Reading a nanobody interface, change by change

The surface this nanobody covers is mostly loops, with a helical stretch and many acidic side chains. It belongs to an iron-sulfur cluster biosynthesis family protein from Enterococcus.

Target: MRILLDEAAKAKLLSYLGSDKVLLLTFEDGVGPYSQHAMIHMQTQFSINIISSKMEKNDYNEKIPSEIGDFWIKGYSKEELQEELRIKFNPRLSTFSLSGEGGMIDDNLGLIDFTKN

Starting nanobody: QVQLQESGGGLVQPGGSLRLSCAASGSGYIFSLMGWYRQAPGKQREQVATIHRSGYTYYADSVKGRFTISRDNAKNTVYLQMNSLKPEDTAVYYCNARARRTGGKGFDSWGQGTQVTVSS

Computed backbone of the complex, before any changes:
């Protein structure tokens, strides 16, 4: 598995990264400290999370390489993903999307930085 | 079109048991995640237990060791075995299923809810 980023997504995510930062791709199912299960008004299947290297990631036991570093995932959630993943950022809407070789996975991909405030 | 059919709620004494069932139907859908949420009067709906189609399970701390979730992927049916029931388990229990198509965005579907009452 690998994640490809368009230039807008790469630029946006690099602005959050540093030596003490870890990227997660979180399946939004309520499992672990960085997920809340999608409720009546939620349309997000996955989120990108920024955490510090000292924060808990016990449930995040597998990783997917990208050109900006590894995205850690909850291993069981790989069944909801594909082999060739693409993350795009739309600067006009300030939204991310996640797709694979089989089509769109989430057109409302979240971004949550847990290292701030 | 996804439909959920819940069953198995009712009134039970403290220490008793109930088994909830929820069958999901919908041609061409993959039910990636199924589970149970509950809502007591005046409280927000909370996650009780969920099971991924891979078999991975999640339990809220308040039900661990007492509740067991399972699913039959061939029937798209999820079960919640509730043992050692307490008055604080009293709530409406809602089935949830996350469904998707290949190449399609996922969405949540909810059952109508079934009342579980634990009372002397």
């Amino acid at each position: 598995m690998r994640i490809l980023l368009d230039e807008a997504a790469k630029a946006k995510l690099l602005s959050y990264l540093g030596s003490d930062k870890v990227l997660l791709l979180t399946f939004e199912d309520g499992v672990g400290p960085y997920s809340q299960h999608a409720m009546i008004h939620m349309q997000t299947q996955f989120s990108i999370n920024i955490i510090s290297s000292k924060m808990e990631k016990n449930d995040y036991n597998e990783k997917i390489p990208s050109e900006i570093g590894d995205f850690w995932i909850k291993g069981y959630s790989k069944e909801e993903l594909q082999e060739e993943l693409r993350i795009k950022f739309n600067p006009r809407l300030s939204t991310f999307s996640l797709s694979g070789e089989g089509g769109m996975i989430d057109d409302n991909l979240g971004l949550i930085d847990f290292t701030k405030n | 079109q996804v439909q959920l059919q819940e069953s198995g709620g009712g009134l039970v004494q403290p220490g008793g048991s109930l088994r909830l069932s929820c069958a999901a139907s919908g041609s061409g859908y993959i039910f990636s995640l199924m589970g149970w949420y509950r809502q007591a009067p005046g409280k927000q709906r909370e996650q009780v237990a969920t099971i991924h189609r891979s078999g991975y399970t999640y339990y809220a701390d308040s039900v661990k060791g007492r509740f067991t979730i399972s699913r039959d992927n061939a029937k798209n049916t999820v079960y919640l075995q509730m043992n050692s029931l307490k008055p604080e388990d009293t709530a409406v229990y809602y089935c949830n299923a996350r469904a998707r198509r290949t190449g399609g965005k996922g969405f949540d579907s909810w059952g109508q809810g079934t009342q579980v009452t634990v009372s002397s």

All structures and binding effects here are computed estimates, untested by experiment. Numbering runs sequentially along each chain, without an antibody scheme. Each round changes the nanobody's current lead, initially the starting design, and is judged against it.

Round 1. Problem: What is the predicted effect of H52S+T102R+K105P on binding? Solution: Strongly negative. In the lead, H52 in CDR2 rests against target Y76, E79 and E80 and hydrogen-bonds to E80. In CDR3, K105 forms a salt bridge with target D107, while T102 grazes target G102. The variant has no reliable placement, and blame cannot be divided among the changes.

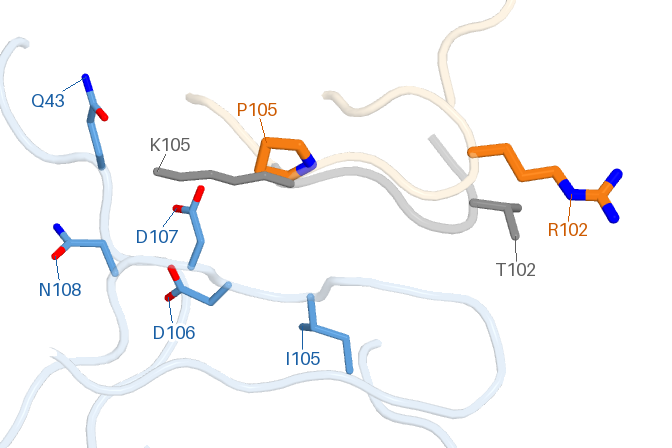
K105P and T102R laid onto the earlier pose near target I105, D106 and D107, with old side chains gray, new ones orange and target residues blue. These views use one predicted model apiece and draw its polar contacts as dashes; the text counts only contacts that most of the models share.

Round 2. Problem: Is S32Y+Y56I+R98H predicted to help, hinder or do neither? Solution: To hinder, badly. Beforehand, S32 in CDR1 brushes target F27 and E80, Y56 in CDR2 lies against target V31 and Y76, and R98 in CDR3 touches target Q45 and hydrogen-bonds to the E28 backbone. Afterward the pose is too uncertain to interpret.

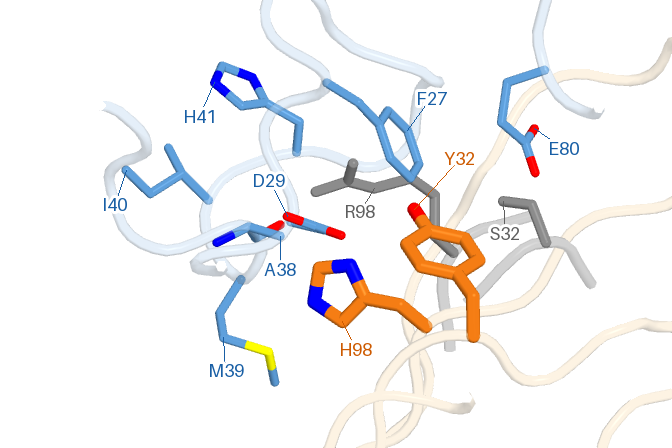
R98H and S32Y with target F27, D29 and E80.

Round 3. Problem: What does L33F+R100K+G106S do to the modeled interaction? Solution: It loosens it greatly, leaving no dependable pose. The lead's L33 in CDR1 sits against target D29, and its G106 in CDR3 skims target Q45 and I105. R100, also in CDR3, pairs with target E80 and hydrogen-bonds to the E79 backbone. Lysine keeps the charge but offers fewer hydrogen bonds, one possible cause among several.

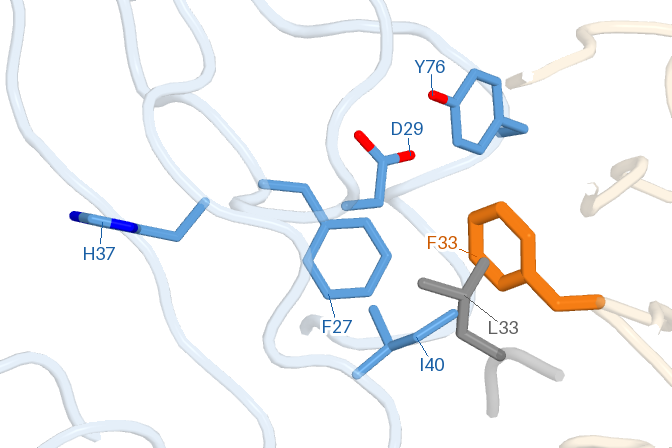
L33F with target F27, D29 and Y76.

Round 4. Problem: What is the expected effect of Y56R? Solution: Positive. Arginine keeps tyrosine's contacts with target V31 and Y76 and adds a salt bridge to target D59. Its long stem and charged tip plausibly suit a hydrophobic patch with an acid beside it. Nanobody Y58 shifts from target V31 to G30, and H52 loses some packing against target E80. This becomes the current lead.

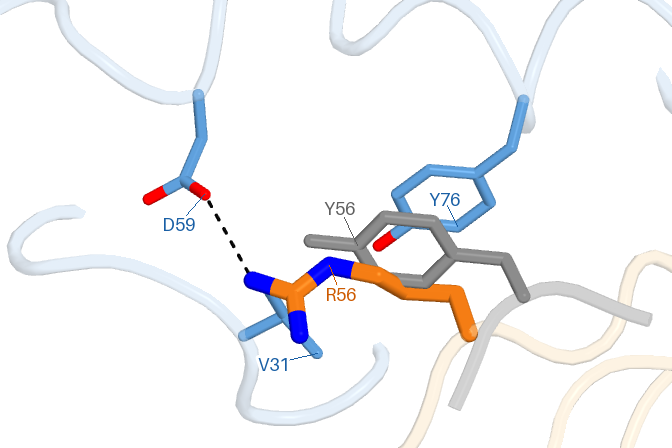
Y56R with target V31, D59 and Y76.

Round 5. Problem: What is the computed verdict on L33F alone? Solution: A major hindrance. Leucine's contact with target D29 gives way to an uncertain pose, perhaps because the rigid ring does not fit. This change could by itself account for round 3.

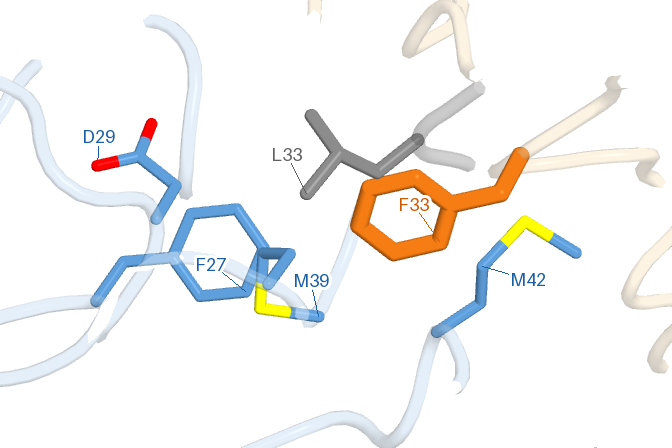
L33F with target F27, D29 and M39.

Round 6. Problem: How does S54G+R56H+T102E affect the predicted interaction? Solution: It loosens it. Histidine still meets target Y76 but loses V31 and the D59 salt bridge. In CDR2, G54 gives up serine's faint touch on target Y76 and E79, while nanobody position 102 makes no stable contact either way. The lost bridge is a likely cause, though it is not isolated.

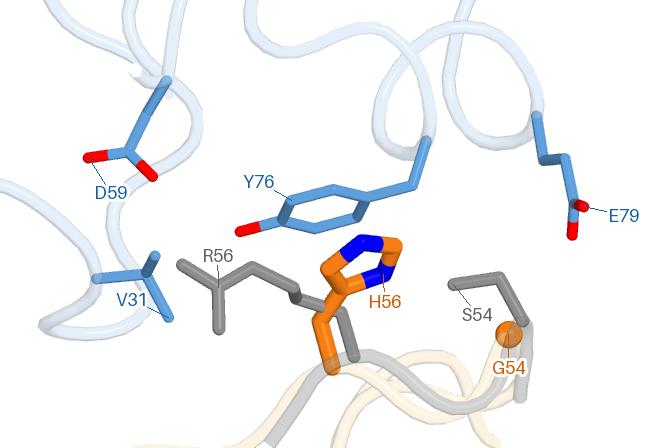
R56H and S54G with target V31, D59, Y76 and E79.

Round 7. Problem: What is the modeled effect of G104S on binding? Solution: Negative. Both residues at this CDR3 position only graze target M104, so the contacts offer no explanation. Glycine may allow a loop shape that serine disfavors.

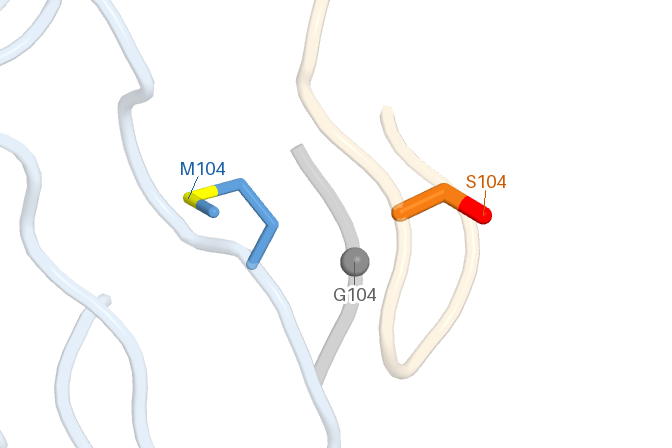
G104S with target M104.

Round 8. Problem: Is Y58F+R98K+G103P expected to be a help or a hindrance? Solution: A hindrance. In CDR2, F58 keeps target G30 and adds V31. In CDR3, P103 gains a backbone hydrogen bond to target Q82, where glycine touched only lightly. However, K98 loses arginine's bond to the target E28 backbone and merely brushes Q45, and nanobody K105 loses its backbone bond with target M104. No single change can be blamed.

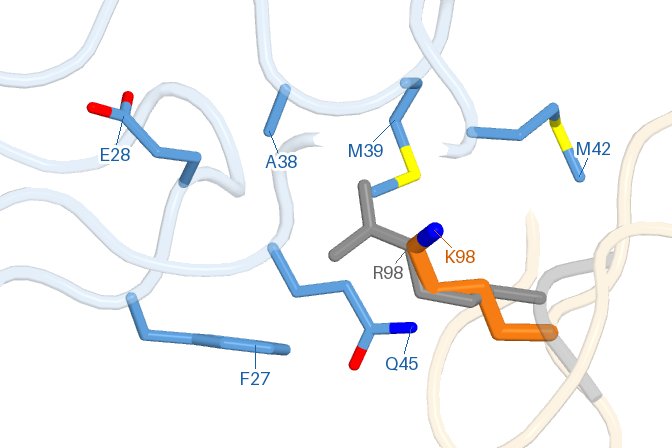
R98K with target F27, E28 and Q45.

Round 9. Problem: What does H52Y do to the computed interaction? Solution: It loosens it sharply, and no trustworthy pose emerges. Histidine nestles among target F27, Y76 and E79 while hydrogen-bonding to E80. Tyrosine may be too long to do both.

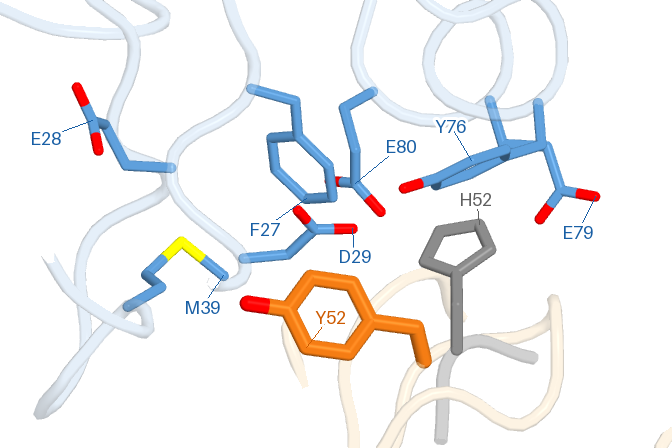
H52Y with target F27, Y76, E79 and E80.

Round 10. Problem: What effect is predicted for S32D? Solution: A strongly negative one. Serine lies just within reach of target E80, whereas the aspartate variant cannot be placed with confidence. Repulsion between the two acids is a reasonable guess.

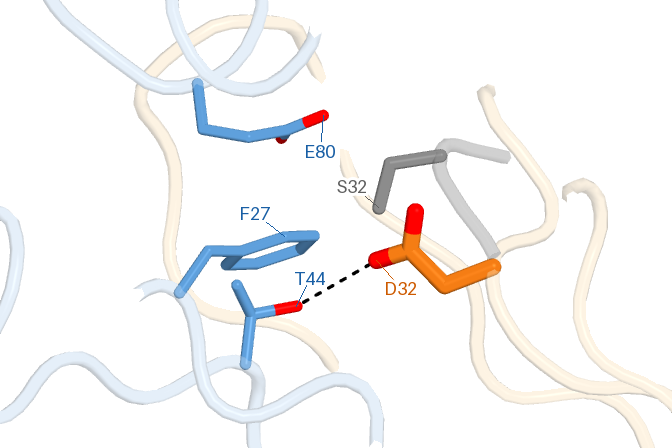
S32D with target F27, T44 and E80.

Round 11. Problem: Does L33I+T50D+R53I help or hinder in the model? Solution: It hinders severely, with no settled pose. In the lead, L33 rests on target D29, which T50 in CDR2 also brushes, and R53 in CDR2 forms a salt bridge with target E79. The changes reshape one contact, put an acid near an acid and remove a positive partner; any could matter.

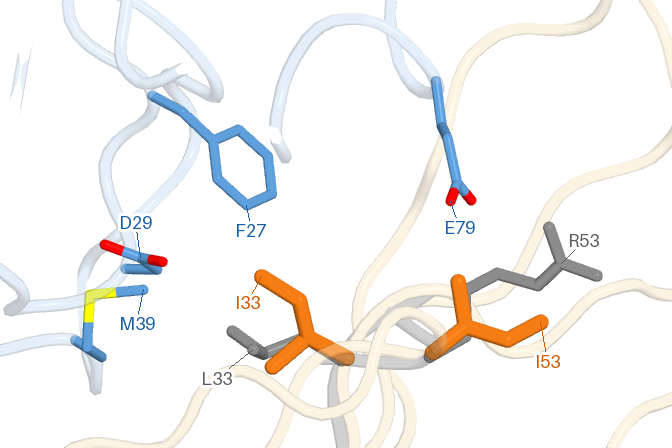
L33I and R53I laid onto the earlier pose near target D29 and E79.

Round 12. Problem: What does S32A do to the predicted interaction? Solution: Nothing notable; it holds. Alanine skims target E80 as serine does, suggesting that the hydroxyl is dispensable. Nanobody R53 gains a salt bridge to target E80 and a hydrogen bond to the E79 backbone, without clear benefit. The lead keeps serine.

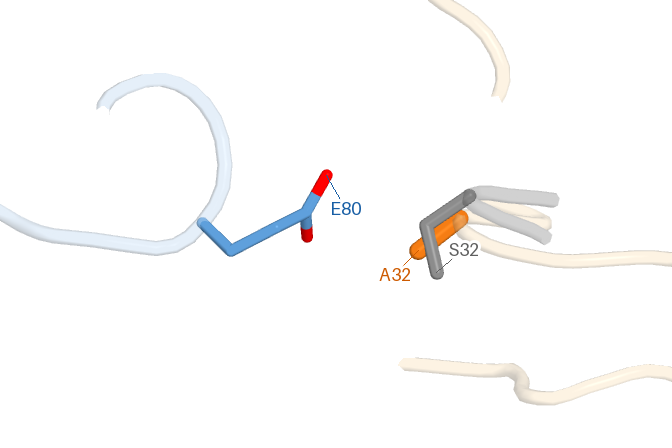
S32A with target E80.

Round 13. Problem: What is the expected effect of R100Q? Solution: Strongly negative, with the pose left in doubt. Arginine engages both the side chain of target E80 and the backbone of E79. Shorter, neutral glutamine cannot form the salt bridge, which probably matters here.

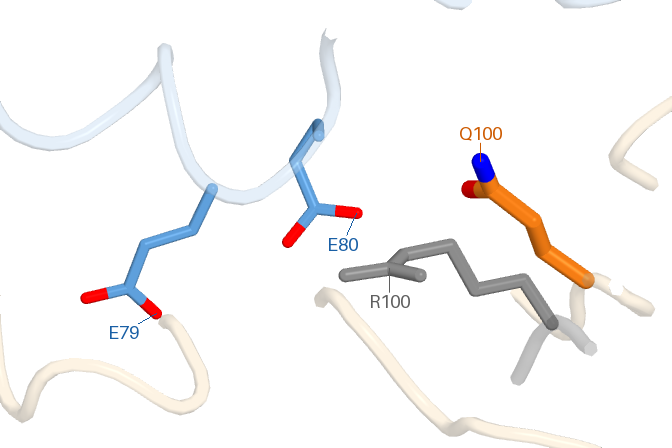
R100Q with target E79 and E80.

Round 14. Problem: What is the computed verdict on G103L+K105R+G106A? Solution: A help. L103 settles against target Q82, which glycine only grazed. R105 preserves the salt bridge to target D107, and A106, like glycine, brushes target Q45. Hydrogen bonds from nanobody positions 105 and 98 to the backbones of target M104 and E28, respectively, disappear. Leucine's added packing may outweigh these losses, but credit belongs to the trio, which carries forward as the current lead.

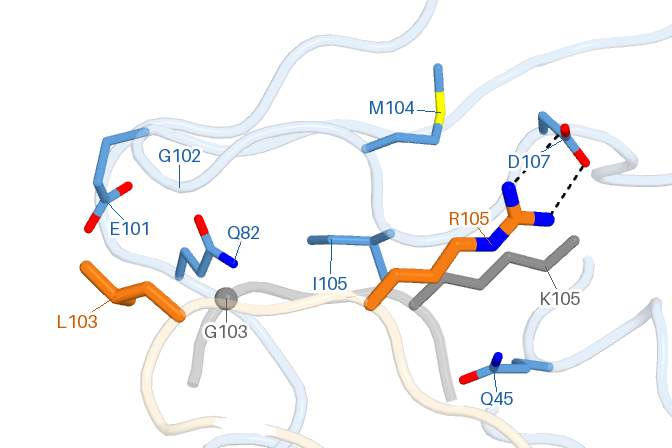
K105R and G103L with target Q82, M104 and D107.

Round 15. Problem: How does H52F affect the modeled interaction? Solution: It loosens it greatly, and the placement becomes unreliable. Phenylalanine offers a ring to target F27 and Y76 but cannot make histidine's hydrogen bond to E80. Alongside H52Y, this suggests that the site needs a ring both compact and polar.

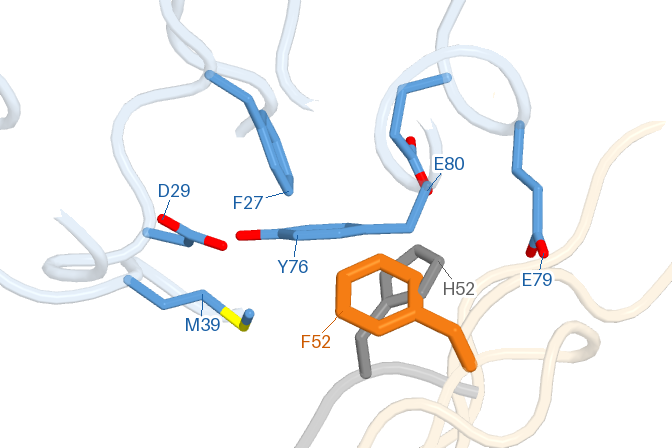
H52F with target F27, Y76, E79 and E80.

Round 16. Problem: What is the predicted effect of S32H? Solution: Strongly negative. Histidine turns serine's slight touch on target E80 into packing and a hydrogen bond, and nanobody R105 gains a backbone bond with target M104. These gains do not explain the result, and they show that more contacts need not mean a better design.

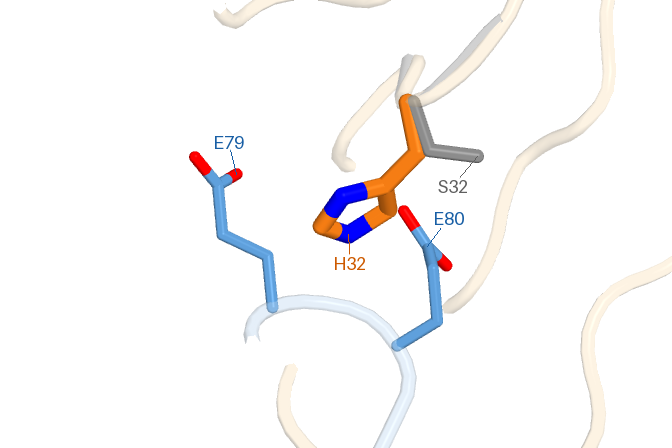
S32H with target E79 and E80.

The best design overall comes from round 14 and carries Y56R+G103L+K105R+G106A. It is predicted to bind better than the start, with a confidently modeled interface.

Final nanobody: QVQLQESGGGLVQPGGSLRLSCAASGSGYIFSLMGWYRQAPGKQREQVATIHRSGRTYYADSVKGRFTISRDNAKNTVYLQMNSLKPEDTAVYYCNARARRTLGRAFDSWGQGTQVTVSS

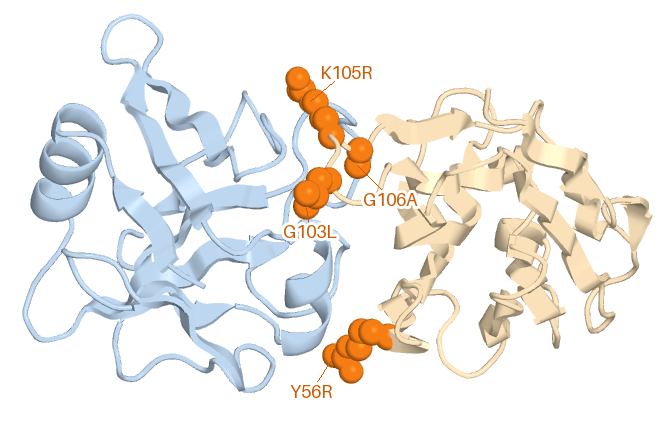
The final complex, with the target pale blue, the nanobody pale orange and side chains that differ from the start as orange spheres.

For this target, the predictions favor positive side chains facing its acids: nanobody R56 at D59, R100 at E80 and, with less direct evidence, R53 at E79 and R105 at D107. They favor histidine at 52, fitted among target F27, Y76 and E79 and bonded to E80, and leucine at 33 against target D29. Leucine at 103, against target Q82, has support only in combination with R105 and A106.

They also favor keeping nanobody position 32 small and uncharged and 104 as glycine. The changes they advise against are larger rings at 52, phenylalanine at 33, aspartate or histidine at 32, and neutral glutamine at 100.